Scientist: The target is Enhancer of rudimentary homolog.

Target sequence: MSHTILLVQPTKRPEGRTYADYESVNECMEGICKMYEEHLKRMDHISPSITYGISQLFDFIDDLADLSCLVYRADIQTYQPYDKDWIKEKIYVLLCWQAQQARK

Starting binder: PKEYTFGDGKVWVLELRAKDPNLRRLPVVIPSGPVPVIAVQEVPKDSSEEEVDKVIDELYEEAKEEIEKLLAAQ

Folding the sequences together gives this model.
């Protein structure tokens, strides 16, 4: 479990820069999915559920002006930065794991 | 680049969203098919196992329907 800081800049405007922290990389990746889901809710959802494909999520990530995360590395006592491509890979891994758990 | 920054020439604002501590996120993922599909809903954390199982079953059917739609669109 590595403390993870997510850095989000939705548009070119610096006023929109936000951060959040998580107890682990997986919680951070799930937080990114939730960010997209909240985006979808704002667009006209009245249903309690949301359905989407991973390609739509990745397009949303690509449209963000900046998205990165800082993952704490205890062995060197510092945070390692990771970019959108690394984040997409970790989200894919998380979703595959969730698929296995959901249909046992 | 292996950098991390926090406030050095940039101002980052803590996200102060009201996360409802009484809700949990229930994701259902179908990884196979033309595109992996996610269906998700939030439920109260104090929901019974029966209520959660019903929501998961409904989410799974919604994800299957989305896959069917994507396949039909090809």

All structures and binding outcomes here are predicted by computation rather than measured.

What does P1V do at the binder's N-terminus?

Colleague: It ranks lower than the starting design, which remains the baseline. P1 has no stable contact with the target, yet with valine the binder cannot be placed reliably. The contacts don't explain why.

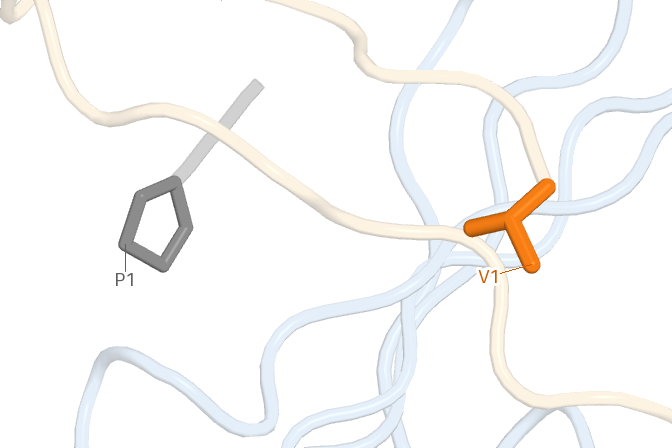
P1V laid onto the earlier pose, with the old side chain gray and the new one orange; target residues, blue elsewhere, are too distant to appear. Dashes in these pictures mark polar contacts in a single prediction; the text follows the consensus of the predictions, so the two can differ.

Scientist: How about I38L, in the binder's third strand?

Colleague: Predicted binding is reduced. Both residues form a backbone hydrogen bond with target Y52 and rest against it, but leucine loses isoleucine's packing with target I54 and L95. Binder L16 gains contact with target A20, but the shape of the side chain at 38 seems to matter more.

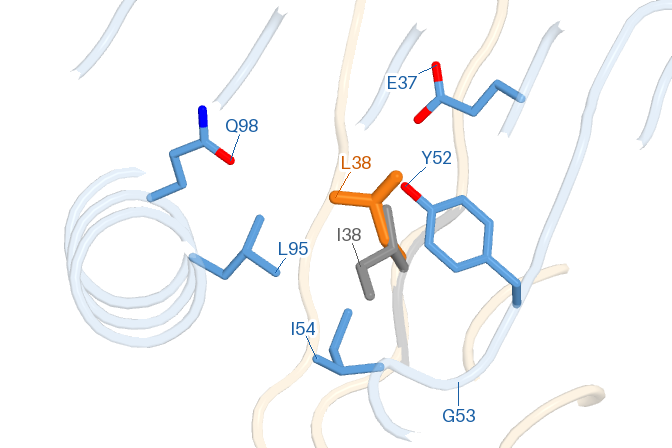
I38L among target residues including Y52, I54 and L95.

Scientist: And E62T, in the binder's helix?

Colleague: That mutant ranks lower. E62 hydrogen-bonds to target S49, whereas threonine only grazes S49 and T51, probably because it is too short. Binder R25 also loses its salt bridge to target E30.

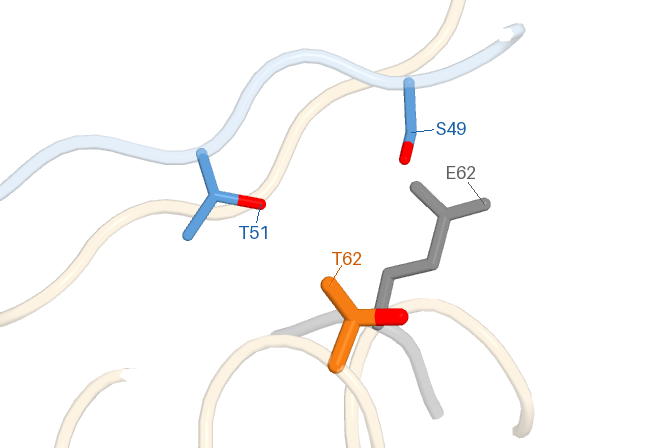
E62T beside target S49 and T51.

Scientist: What happens with V40Y, in the third strand?

Colleague: Predicted binding is sharply reduced. V40 nestles against target E37 and I50 and pairs its backbone with I50. Tyrosine leaves no dependable binding arrangement, suggesting that its ring cannot fit where the strands meet.

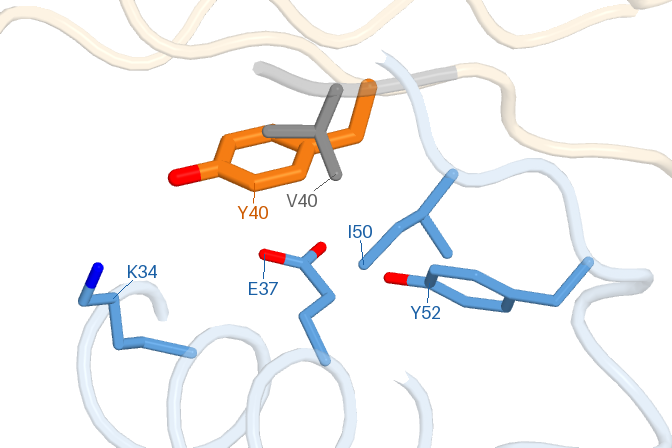
V40Y with target K34, E37, I50 and Y52.

Scientist: What about E3F, in the N-terminal loop?

Colleague: Predicted binding is essentially unchanged, so the baseline stays. E3 has no regular partner, while phenylalanine lies against target T18. Binder L14 also meets T18, and binder L16 meets target A20, but these added contacts bring no clear benefit.

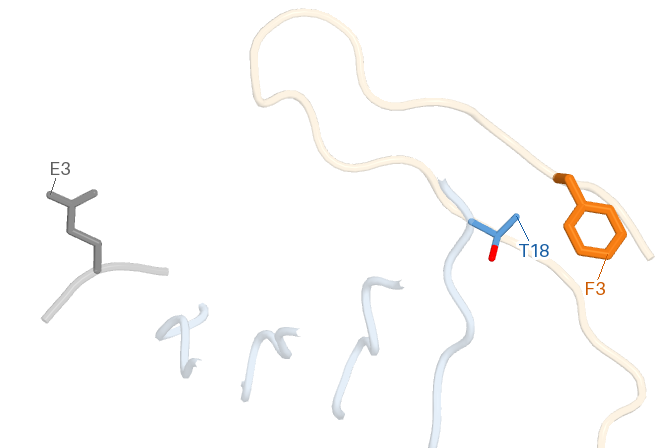
E3F near target T18, with the old binder laid onto the new pose.

Scientist: How does V40F fare?

Colleague: It ranks far lower. Valine's fit against target E37 and I50 gives way to an uncertain complex. Phenylalanine lacks tyrosine's hydroxyl, so the aromatic bulk they share is the likely problem.

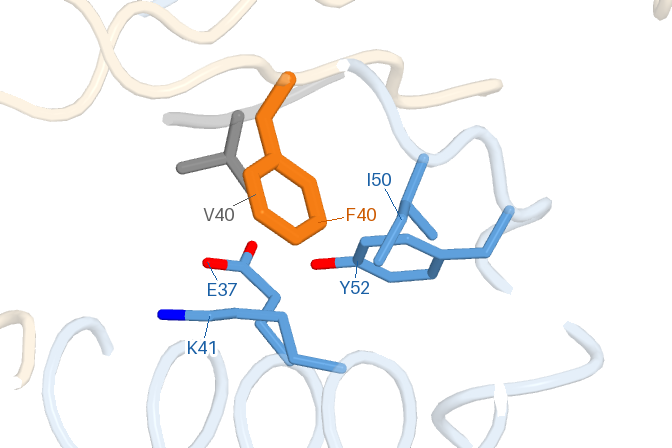
V40F with target E37, K41, I50 and Y52.

Scientist: And its neighbour, with Q41E?

Colleague: It ranks about level and isn't kept. The binder shifts and its L16 reaches target A20, but glutamate sits against target P48 and S49 as glutamine does. This contact appears to tolerate a negative charge on a similarly shaped side chain.

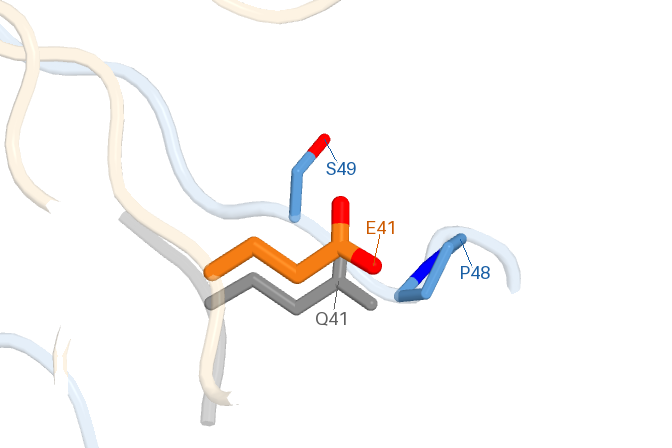
Q41E beside target P48 and S49.

Scientist: What does A39P do in that same strand?

Colleague: Predicted binding is greatly reduced. A39 rests on target T51, between binder residues that pair with the target's backbone. With proline, no convincing complex emerges. Its ring restricts the backbone and removes an amide hydrogen, which plausibly distorts the strand.

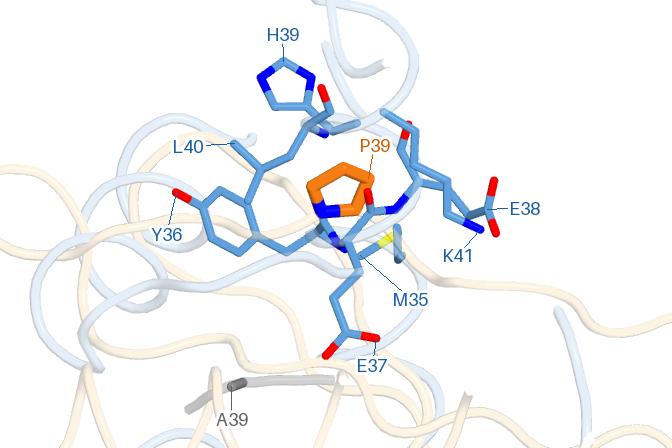
A39P laid onto the earlier pose, with target residues M35 through K41.

Scientist: Back in the N-terminal loop, what about E3R?

Colleague: This one ranks lower. Neither glutamate nor arginine holds a lasting contact with the target, so the contacts leave the cost of this charge reversal unexplained.

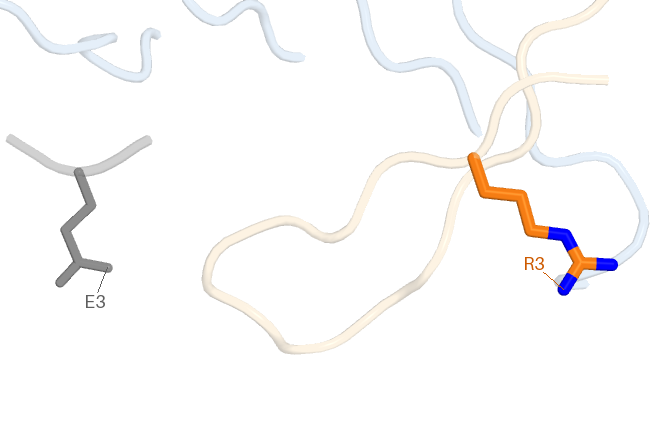
E3R with the old binder laid onto the new pose and no target residue close enough to draw.

Scientist: What comes of E62Y?

Colleague: It falls far below the baseline. The binder's placement becomes uncertain, and tyrosine offers no reliable substitute for the hydrogen bond to target S49. Considering threonine too, I infer that glutamate's reach and charge suit this spot better than a short side chain or a large ring.

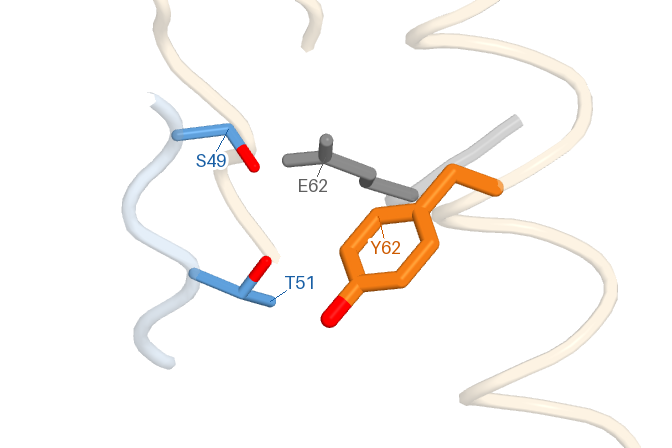
E62Y beside target S49 and T51.

Scientist: How about R25T, in the second strand?

Colleague: Predicted binding drops steeply. R25 lies against target E30 and forms salt bridges with E30 and E37 on a target helix. The mutant has no well-defined position on the target, probably because short, neutral threonine cannot engage those acids.

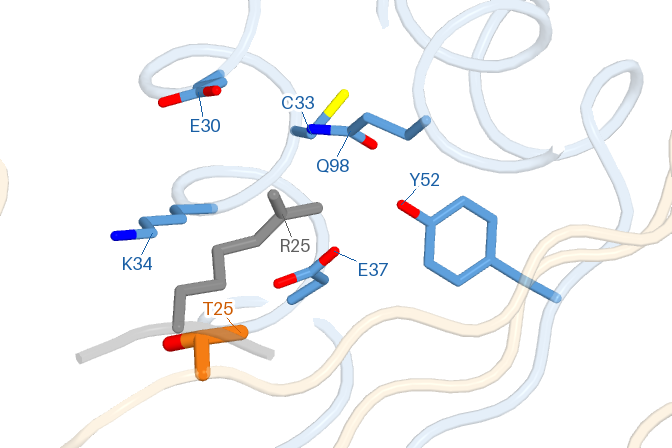
R25T with target residues including E30, K34 and E37.

Scientist: And L14I, in the first strand?

Colleague: It ranks lower. Leucine packs against target Y19, while isoleucine merely brushes target T18. Branching closer to the backbone seems to spoil the fit, despite the similar hydrophobicity.

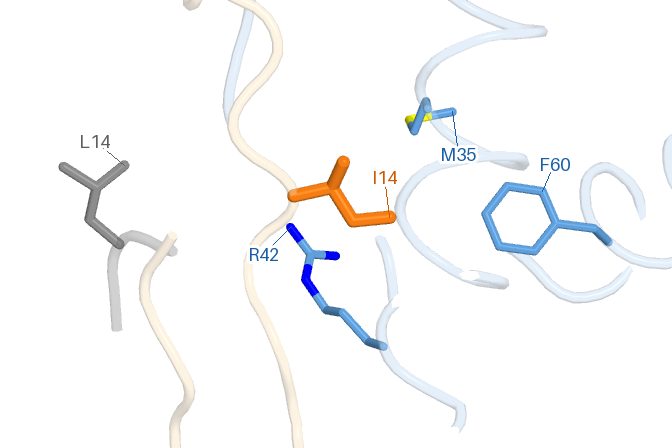
L14I with target M35, R42 and F60, the old binder laid onto the new pose.

Scientist: What does K2D do in the N-terminal loop?

Colleague: Predicted binding is improved, and this mutant becomes the baseline. Neither lysine nor aspartate contacts the target consistently. However, the binder shifts, and its Y4 now packs against target P10 and G16 and hydrogen-bonds to the G16 backbone. The benefit looks indirect, and the contacts don't show how the charge reversal brings it about.

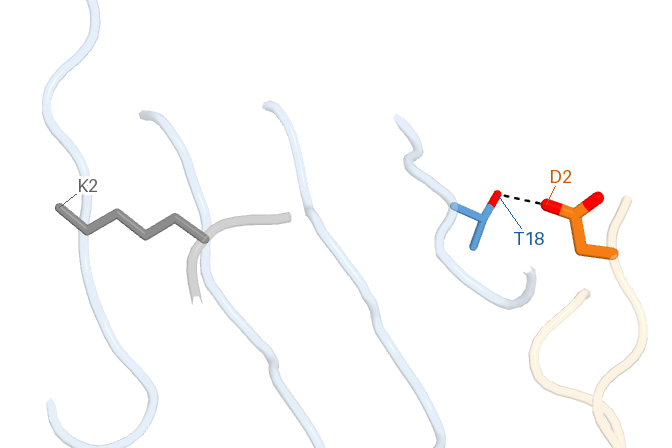
K2D near target T18, with the old binder laid onto the new pose.

Scientist: With D2 in place, what about P36D, in the loop before the third strand?

Colleague: Predicted binding is reduced. Aspartate preserves the backbone hydrogen bond and packing with target I54, but loses the contact proline makes with target Y92 in this baseline. Binder Y4 also lets go of target P10 and G16. A nonpolar ring probably suits this hydrophobic patch better than a carboxylate.

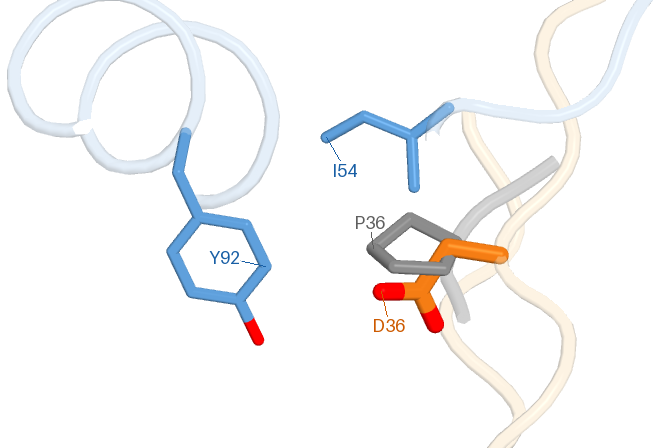
P36D beside target I54 and Y92.

Scientist: And P27K, in the second strand?

Colleague: It ranks far higher and joins K2D in the baseline. Proline simply rests against target Q98, whereas lysine hydrogen-bonds to Q98 and forms a salt bridge with target E30. The binder shifts again: its W12 gains packing against target L95, C96 and A99, while its Y4 leaves target P10 and G16. Lysine's long, positive side chain seems well matched to the acid and amide here, though removing proline may also help by relaxing the strand.

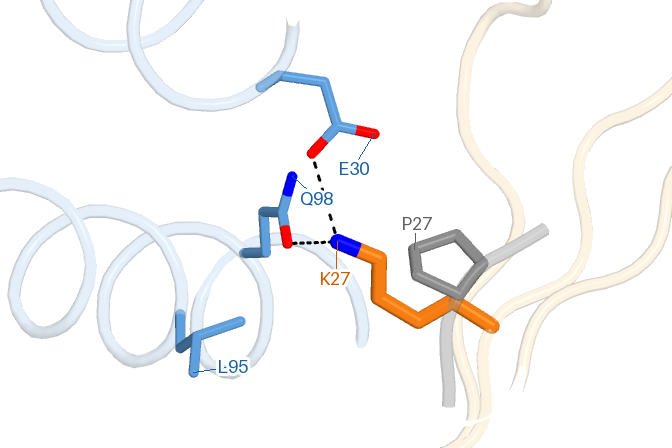
P27K with target E30, L95 and Q98.

Scientist: On that baseline, how does A63W fare in the helix?

Colleague: Predicted binding is much reduced. Alanine only skims target T51, and with tryptophan the complex is no longer clearly defined. Such light contact need not mean there is room for a large ring.

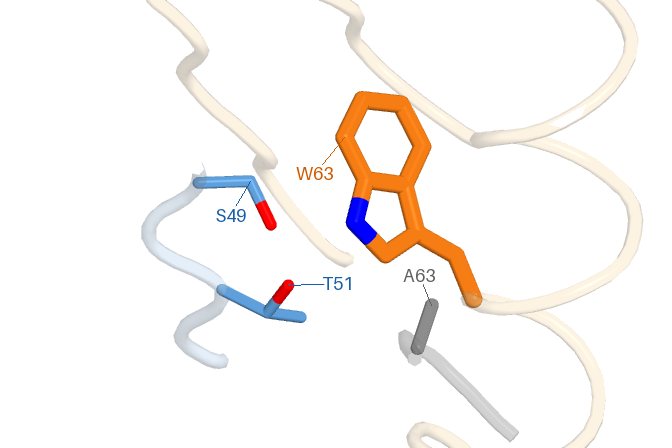
A63W beside target S49 and T51.

Scientist: What about R25D?

Colleague: It ranks far lower. In this baseline, R25 bridges to target E30 and E37 and lies along target K34 despite their like charges. Aspartate yields no trustworthy placement. Like threonine, it lacks length and positive charge, and it probably repels the glutamates as well.

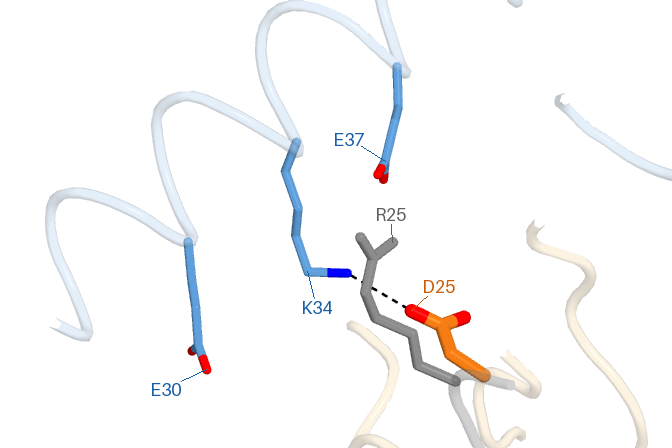
R25D with target E30, K34 and E37.

Scientist: What happens with A63Y?

Colleague: There is a large drop in predicted binding. Alanine's faint touch on target T51 gives way to an unsettled complex, as with tryptophan. Both results point to crowding, either against the target or within the binder.

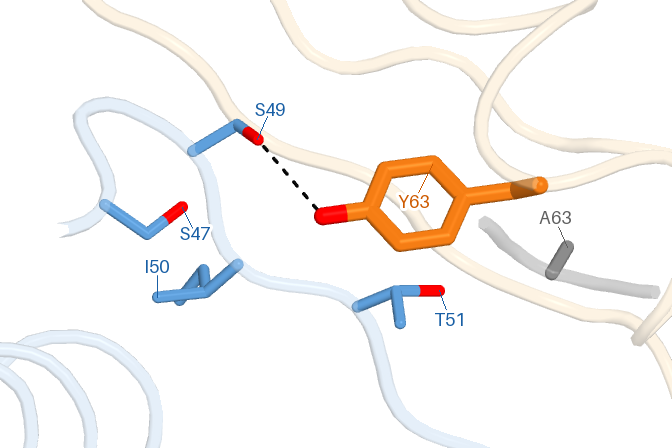
A63Y with target S47, S49, I50 and T51.

Scientist: And R25K?

Colleague: It ranks lower, so arginine stays. Lysine keeps the salt bridges to target E30 and E37 but loses the packing against target K34, which binder K19 now touches. Binder W12 also loses target C96, and binder V35 loses target I54. Positive charge probably explains why lysine costs less than threonine or aspartate, while arginine's longer reach and flat guanidinium group may give the better fit.

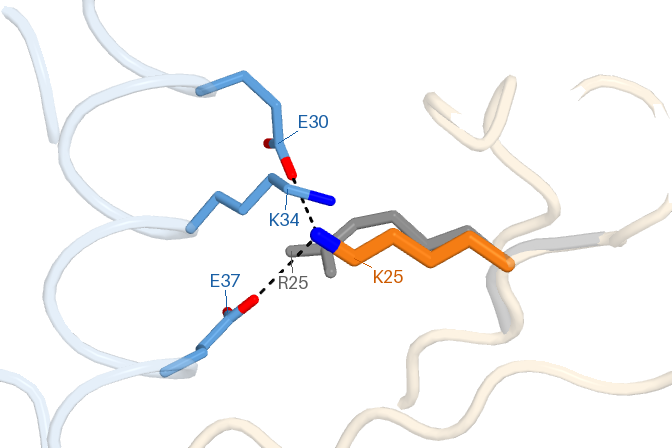
R25K with target E30, K34 and E37.

Scientist: Which design is best overall?

Colleague: The one carrying K2D and P27K, which ranks far above the start and has a confidently predicted interface.

Its sequence: PDEYTFGDGKVWVLELRAKDPNLRRLKVVIPSGPVPVIAVQEVPKDSSEEEVDKVIDELYEEAKEEIEKLLAAQ

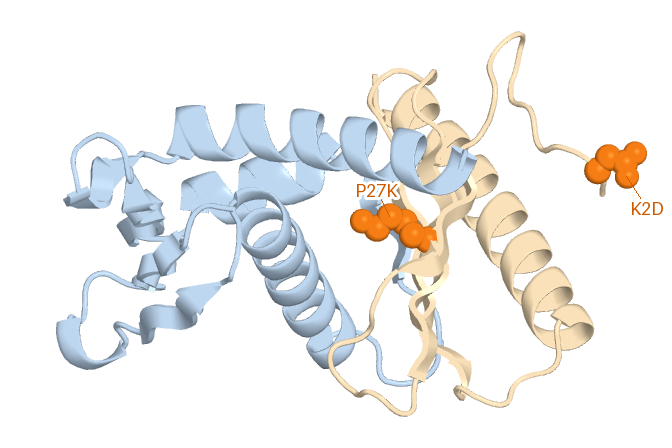
The final complex, with the target pale blue, the binder pale orange and the side chains from K2D and P27K as orange spheres.

Scientist: So what does this target want from a binder?

Colleague: The predictions favor backbone pairing of binder P36, I38 and V40 with target I54, Y52 and I50, respectively. Those positions do best with compact nonpolar side chains, with A39 lying against target T51.

They also favor long, positive side chains facing the target's acids: arginine at binder 25 for target E30 and E37, and lysine at 27 for target E30 and Q98. Glutamate is preferred at binder 62, where it hydrogen-bonds to target S49, and aspartate at 2 seems to help indirectly.

In the final model, the binder's hydrophobic W12, L14 and L16 cover the target helix from L95 to A102. Binder R17 forms a salt bridge with target E27, and binder E66 hydrogen-bonds to target Q56, though no replacement tests these particular contacts.

The predictions argue against aromatic rings at binder 40, 62 and 63, proline at 39, aspartate at 36, and short neutral or acidic residues at 25. Even swapping leucine and isoleucine at 14 or 38 reduces predicted binding in the starting design, so shape deserves as much care as hydrophobicity.